Biochemist: A lone tyrosine sits among leucines and acidic residues at the site on our target, a tail assembly chaperone from Micrococcaceae. The sequence may cover just one domain.

The target is: MADAIKVTDSTKIPAGAKKPQDRKKKVVVEDGYRVLELRGVELRIREELFDDFELLDELSYVDENPGYSGRLLRRMVGQLKYNELIEKIRDEETGRVSIEAGAQLLADLLEAATPN

The starting minibinder is: SELTEKEKKMIRLAKYQVLIYLNFPNLSEEVYRALFKRMYRYNFPEVYDEETAEKFFKLFLEFKEKNEGKERPPKELIEEFQEILLKAYRESQ

Structure prediction before any mutation:
């Protein structure tokens, strides 16, 4: 009936194609989500967020106000995945997550989420 | 290692401008301009100058036009615009 997109067939690397390692961290869009991995955590981010004016507006303030990164992260990945990510960047000696590490996590998320 | 605090601000500004473009690629030029200038004013409130802000934003427009339709790794795009904007900032000192 409708032209079913052959997603499963398209994911197979043909012989002679670029190695997956060379193109690593490709974002896969499935059922309205961007699917990616960050710090060993699998994330699903609603594609609708990248048409969300309030998200965009908040992003324009985070560069100078890195303390806002936490709420942006939670909006993008949800509380549970946020908690997992935060534990990945916690400093083992101090028991804290530095402001710089938290801000870097958001920047890394946005970079990883970029469509190819 | 040679970067001043102001230069680090320019580096971060450039990074976020590119990340916004890559994740929100279909915004109007006026929206990109407003977001860029907001970030610039926020980082440099004491010395904000509209003519300089517009000059720096036009560098983003040139960068965007140069790379439109090309598949390039996000990291390469970020680093390229960071160098463009940092150079312009240094020349504006």
């Amino acid at each position: 009936m409708a032209d079913a997109i052959k997603v499963t067939d398209s994911t197979k690397i043909p012989a002679g194609a670029k190695k997956p390692q060379d193109r690593k961290k490709k974002v896969v869009v499935e059922d309205g989500y961007r699917v990616l991995e960050l710090r060993g955590v699998e994330l699903r981010i609603r594609e609708e967020l990248f048409d969300d004016f309030e998200l965009l507006d908040e992003l324009s303030y985070v560069d100078e106000n890195p303390g806002y990164s936490g709420r942006l992260l939670r909006r993008m990945v949800g509380q549970l995945k946020y908690n997992e990510l935060i534990e990945k960047i916690r400093d083992e000696e101090t028991g804290r997550v530095s402001i710089e590490a938290g801000a870097q996590l958001l920047a890394d998320l946005l970079e990883a989420a970029t469509p190819n | 290692s040679e970067l001043t605090e102001k230069e680090k601000k320019m580096i971060r500004l450039a990074k976020y401008q590119v990340l916004i473009y890559l994740n929100f690629p279909n915004l109007s030029e006026e929206v990109y301009r407003a977001l860029f200038k907001r970030m610039y004013r926020y980082n440099f409130p004491e010395v904000y100058d509209e003519e300089t802000a517009e000059k720096f934003f036009k560098l983003f427009l040139e960068f965007k036009e140069k790379n439109e339709g090309k598949e390039r790794p996000p990291k390469e795009l970020i680093e390229e615009f960071q160098e463009i904007l940092l150079k312009a900032y240094r020349e504006s000192q």

What are we judging the mutants on?

Structural biologist: Every structure is predicted, and every verdict on binding is computed from the modelled interface rather than measured. Each mutant is compared with the parent sequence, the best design up to that point.

Biochemist: What does M39L do, in the binder's second helix?

Structural biologist: M39 rests against the target's S60, and replacing it with leucine is predicted to weaken binding. L39 only grazes S60, and the binder shifts on the target. Leucine branches and has less reach than methionine, so this position may need a long, flexible side chain. M39 stays.

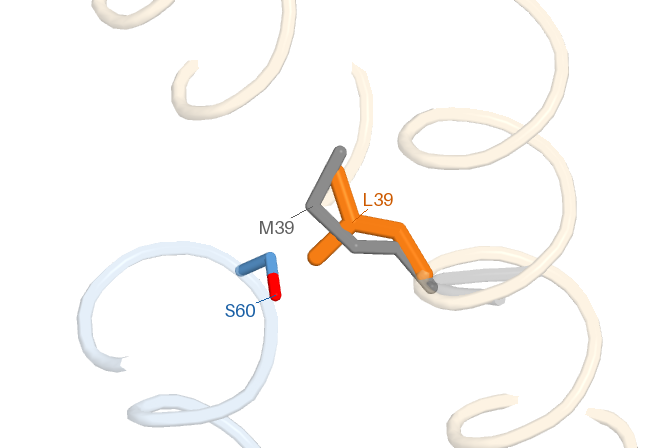
M39L beside target S60, with the old binder laid onto the new pose, the old side chain gray, the new one orange and target residues blue. The close-ups each come from a single predicted structure, whose polar contacts are dashed; the description keeps to bonds found in a majority of the models.

Biochemist: And L27G, in the loop before that helix?

Structural biologist: Binder L27 lies against the target's L56. The mutant ranks lower. Glycine makes no lasting contact, although binder N23, F24 and L35 pick up contacts with target T114, L55 and S60, respectively. Those apparently don't make up for less hydrophobic cover on L56, and glycine may also loosen the loop.

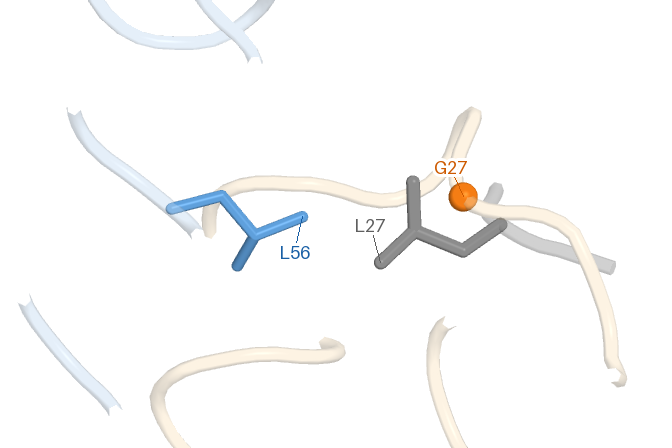
L27G shown with target L56.

Biochemist: How about K75R, in the fourth helix?

Structural biologist: K75 just brushes the target's E111. With arginine, predicted binding is about the same. R75 does form a salt bridge with E111, but a charge pair near solvent may gain little over contact with water. The parent sequence keeps its lysine.

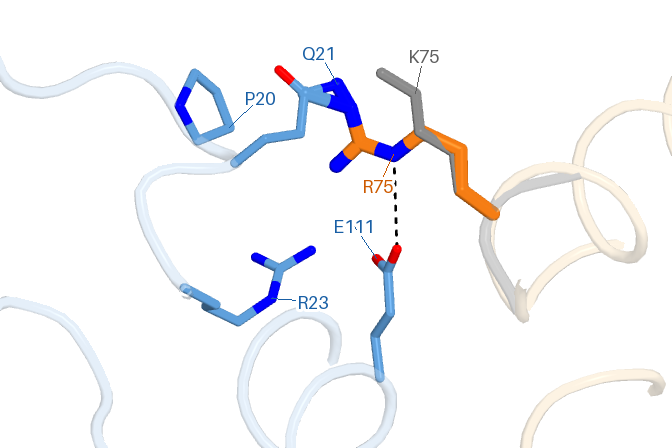
K75R with target P20, Q21, R23 and E111, the old binder laid onto the new pose.

Biochemist: What happens with Y42Q, in the second helix?

Structural biologist: Binder Y42 leans on the target's E64 and on Y61, the tyrosine you mention. The mutant is a better predicted binder. Q42 keeps the contact with Y61 and lets go of E64. A slimmer polar side chain may fit more easily beside this acidic stretch, though the contacts alone don't explain the gain. Y42Q joins the parent sequence.

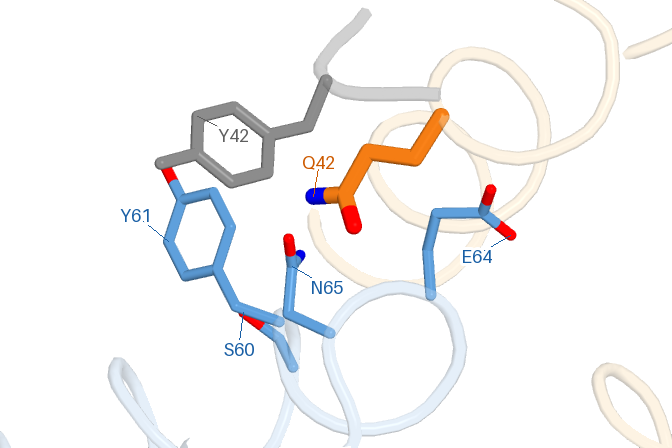
Y42Q among target S60, Y61, E64 and N65.

Biochemist: L19I swaps one isomer for another in the first helix. How does it fare?

Structural biologist: L19 nestles against A107, L110 and E111 on a target helix. The mutation is predicted to weaken binding greatly. I19 retains only L110, while elsewhere binder K15 pairs with target E111 and binder N23 hydrogen-bonds to target T114. Isoleucine branches right beside the backbone, which probably keeps it from filling the space as leucine does.

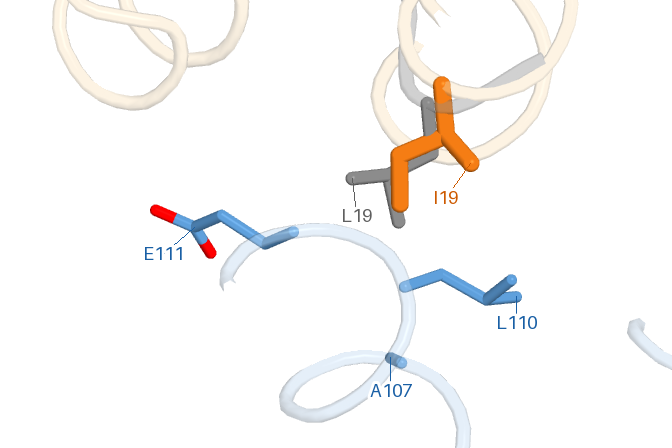
L19I facing target A107, L110 and E111.

Biochemist: What about P74N, in the fourth helix?

Structural biologist: In the parent sequence, P74 touches the target's K24 and T114. Asparagine makes a poorer predicted binder. It still meets T114 and adds hydrogen bonds to target N116 and the backbone of E111, but K24 drops out. The new bonds may not repay the cost of shedding water, or proline's rigidity may matter here.

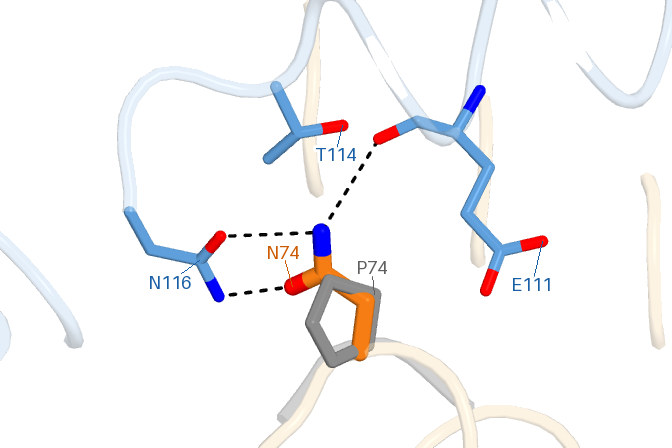
P74N with target E111, T114 and N116, the old binder laid onto the new pose.

Biochemist: And L19V?

Structural biologist: This again replaces the leucine lying on target A107, L110 and E111, and the mutant ranks far lower. V19 reaches L110 and E111 but misses A107. The pose moves, with binder K15 now touching A107 and forming salt bridges to target D108 and E111. Like isoleucine, valine branches early and is less suited to a helix, so leucine's shape seems to be what counts.

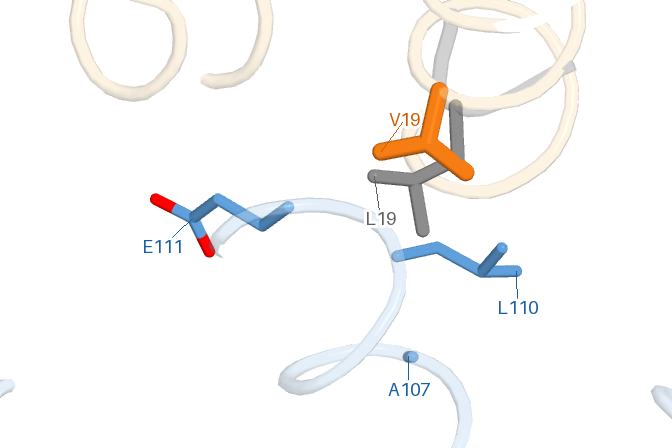
L19V alongside target A107, L110 and E111.

Biochemist: L35W puts a large ring in the second helix. What follows?

Structural biologist: L35 contacts the target's L56, and tryptophan leaves the ranking essentially unchanged. W35 spreads across target L56, L59 and S60 and hydrogen-bonds to the L56 backbone. Other binder residues rearrange, with R38 losing its hydrogen bond to S60 and M39 moving from S60 to target D63. Gains and losses plausibly cancel, and L35 stays.

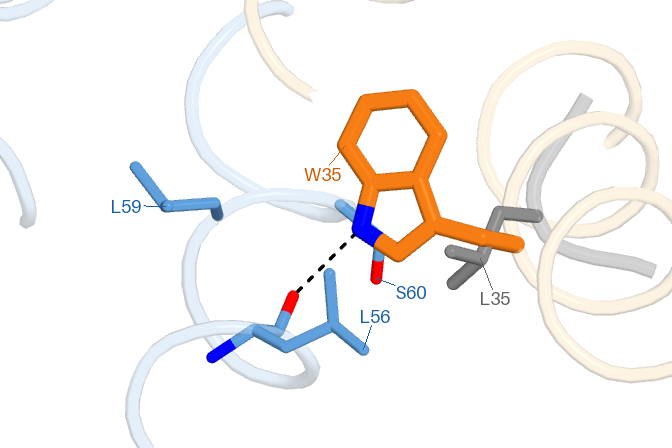
L35W next to target L56, L59 and S60.

Biochemist: What does L19K do?

Structural biologist: It puts a charge where leucine meets target A107, L110 and E111, and the result is a far poorer predicted binder. No reliable pose emerges, so I can't describe new contacts. Presumably lysine's charge is poorly tolerated against A107 and L110, even with E111 nearby.

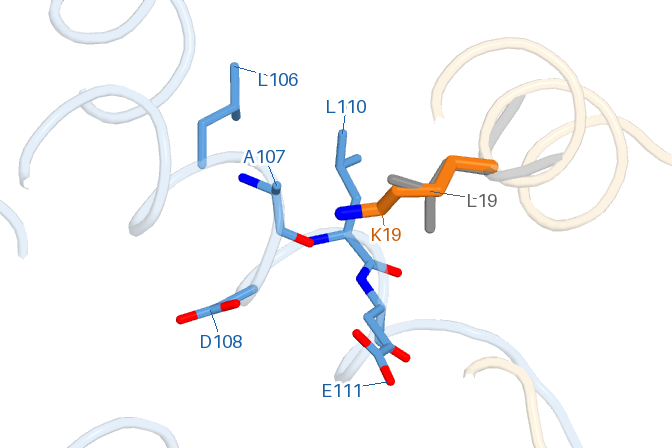
L19K laid onto the earlier design's pose, with target L106, A107, D108, L110 and E111.

Biochemist: How about P73R, in the loop before the fourth helix?

Structural biologist: P73 has no consistent contact with the target, and the mutant ranks about level with the parent sequence. R73 reaches the target's D22, but that lies outside the main site and probably adds little.

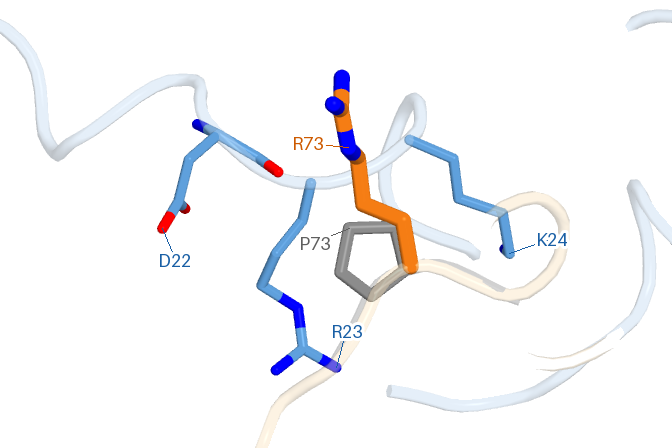
P73R near target D22, R23 and K24.

Biochemist: And P73H, at the same spot?

Structural biologist: Starting from the same unengaged proline, predicted binding again hardly changes. H73 settles against the target's R23 and K24. Together these mutants suggest that touching this stretch of the target is worth little, and neither is carried forward.

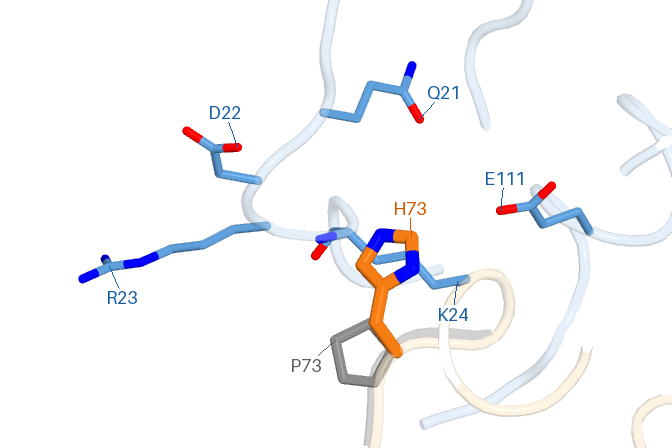
P73H with target Q21, D22, R23, K24 and E111.

Biochemist: What comes of M39R?

Structural biologist: The methionine still sits on target S60. Arginine is predicted to strengthen binding. R39 preserves that contact and adds a salt bridge to target D63, while binder R12 and N43 lose their bonds to D63. Binder K9 also pairs with target E64, and binder Y16 gains target L110. Arginine likely supplies the reach that leucine lacks, plus a charge suited to this acidic patch. The parent sequence now carries M39R and Y42Q.

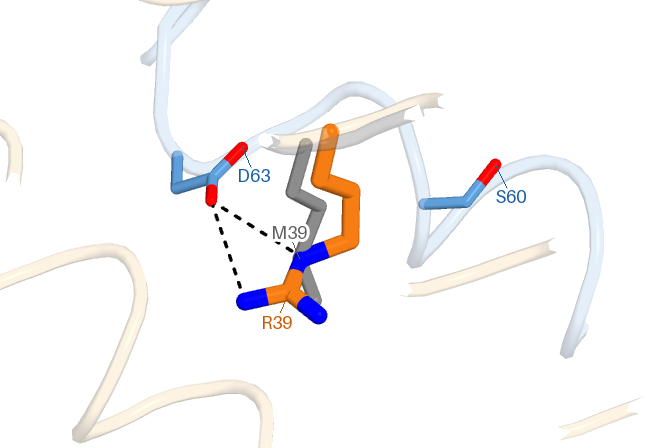
M39R beside target S60 and D63.

Biochemist: What about I20V, in the first helix?

Structural biologist: In this parent sequence, I20 only skims the target's L56. Valine ranks lower. It skims L56 too, while binder Y16 loses its contact with target D63. The local contacts don't explain much, but the missing methyl group may help support neighboring side chains.

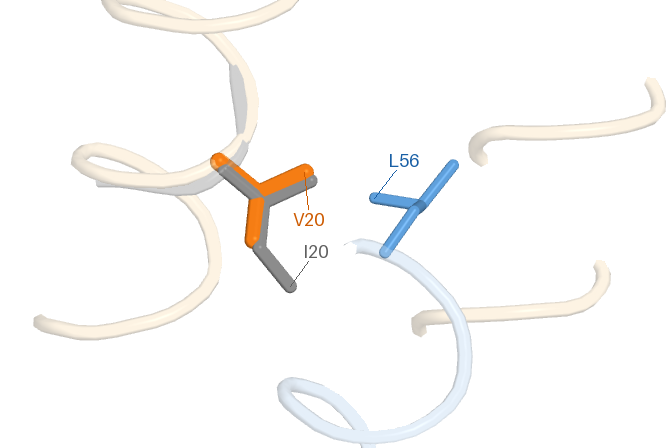
I20V shown with target L56.

Biochemist: And I20K?

Structural biologist: Trading that isoleucine, with its light touch on target L56, for lysine is predicted to weaken binding sharply. K20 actually makes fuller contact, with target L56 and L59. Amid the rearrangements, though, binder F24 loses L59, R38 loses its hydrogen bond to target S60, and K9 loses its salt bridge. The likely cost is burying a charge among leucines, so contact alone is a poor guide. I20 stays.

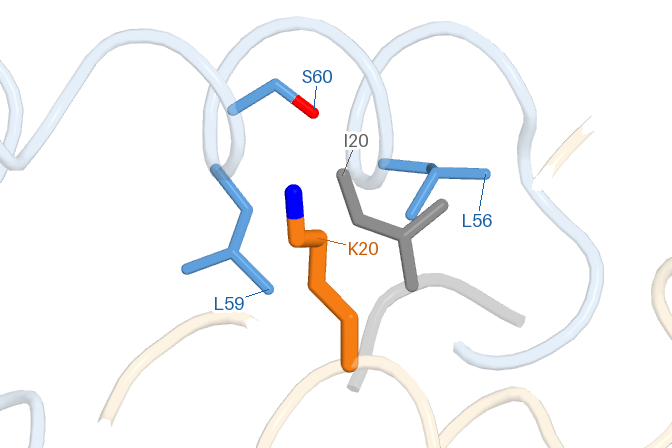
I20K among target L56, L59 and S60.

Biochemist: What does N43A do, in the second helix?

Structural biologist: With R39 in place, N43 makes only glancing contact with target D63 and E64. The alanine mutant ranks higher. A43 sits against E64, as binder Q42 now does, and binder Y16 and I20 close onto target L59. Binder K9 loses its salt bridge and F24 its contact with L59. A small, helix-favoring residue may let the surfaces settle together where asparagine has no hydrogen bond left to the target. N43A enters the parent sequence.

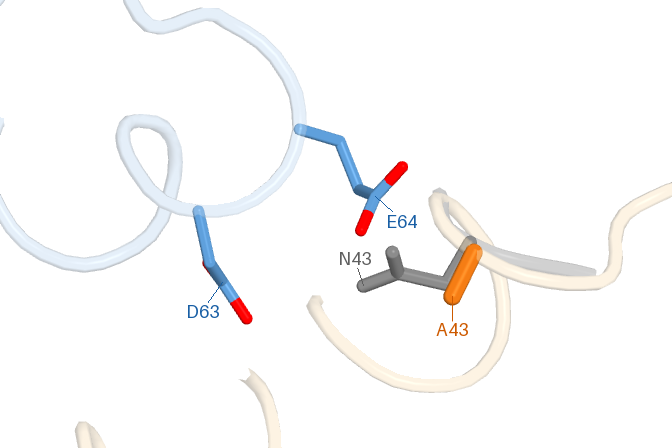
N43A next to target D63 and E64.

Biochemist: How does L13E fare, in the first helix?

Structural biologist: L13 scarcely reaches the target's D63. With glutamate, the design is a much poorer predicted binder. E13 holds no stable contact and the pose shifts. Binder R12 trades its bonds to target E64 and the D63 backbone for a salt bridge with D63, and binder Y16 leaves target L59 and gains A107. Repulsion from the acidic patch is a likely cause, though leucine may also support the binder's own fold. L13 stays.

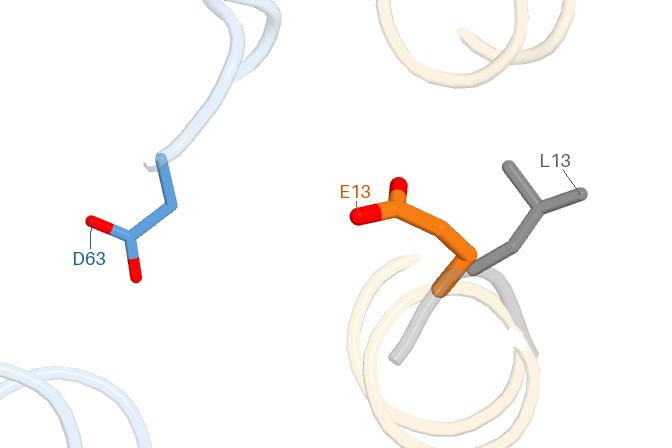
L13E shown with target D63.

Biochemist: Which design comes out best overall?

Structural biologist: The one combining M39R, Y42Q and N43A. It ranks far higher than the start, and its interface is predicted with confidence.

Its sequence is: SELTEKEKKMIRLAKYQVLIYLNFPNLSEEVYRALFKRRYRQAFPEVYDEETAEKFFKLFLEFKEKNEGKERPPKELIEEFQEILLKAYRESQ

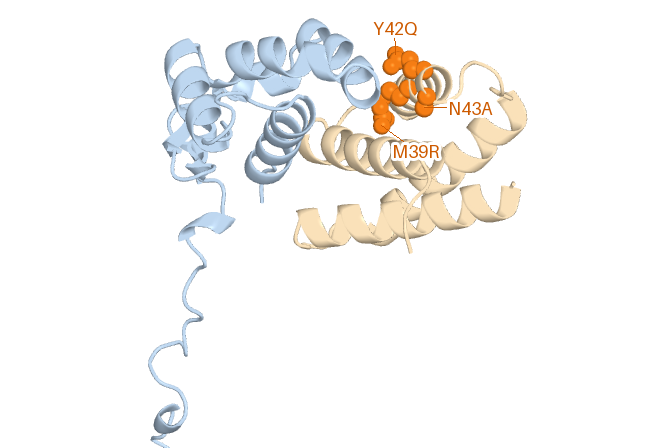
The whole final complex, with the target pale blue, the binder pale orange and the side chains changed by M39R, Y42Q and N43A as orange spheres.

Biochemist: So what does this target want from a binder?

Structural biologist: The predictions favor a closely fitted hydrophobic center. That means leucine at binder position 19 against target A107 and L110, isoleucine at 20 against L59, and binder Y16 spanning target L59, V62, D63 and L110. Binder F24, L27 and L35 cover target L56. At the edge, binder N23 hydrogen-bonds to target R34 and the L110 backbone, while binder L22 and P74 rest on target T114.

Around the target's Y61, they favor long, positive side chains, with binder R38, R39 and R12 pairing with target D57, D63 and E64, respectively. Beside those, glutamine is preferred to tyrosine at binder position 42, and alanine to asparagine at 43 once R39 is present.

They argue against lysine at binder positions 19 or 20, glutamate at 13, early branching at 19, shorter side chains at 20, 27 or 39, and asparagine at 74. Extra contacts from positions 35, 73 and 75 bring no clear predicted gain.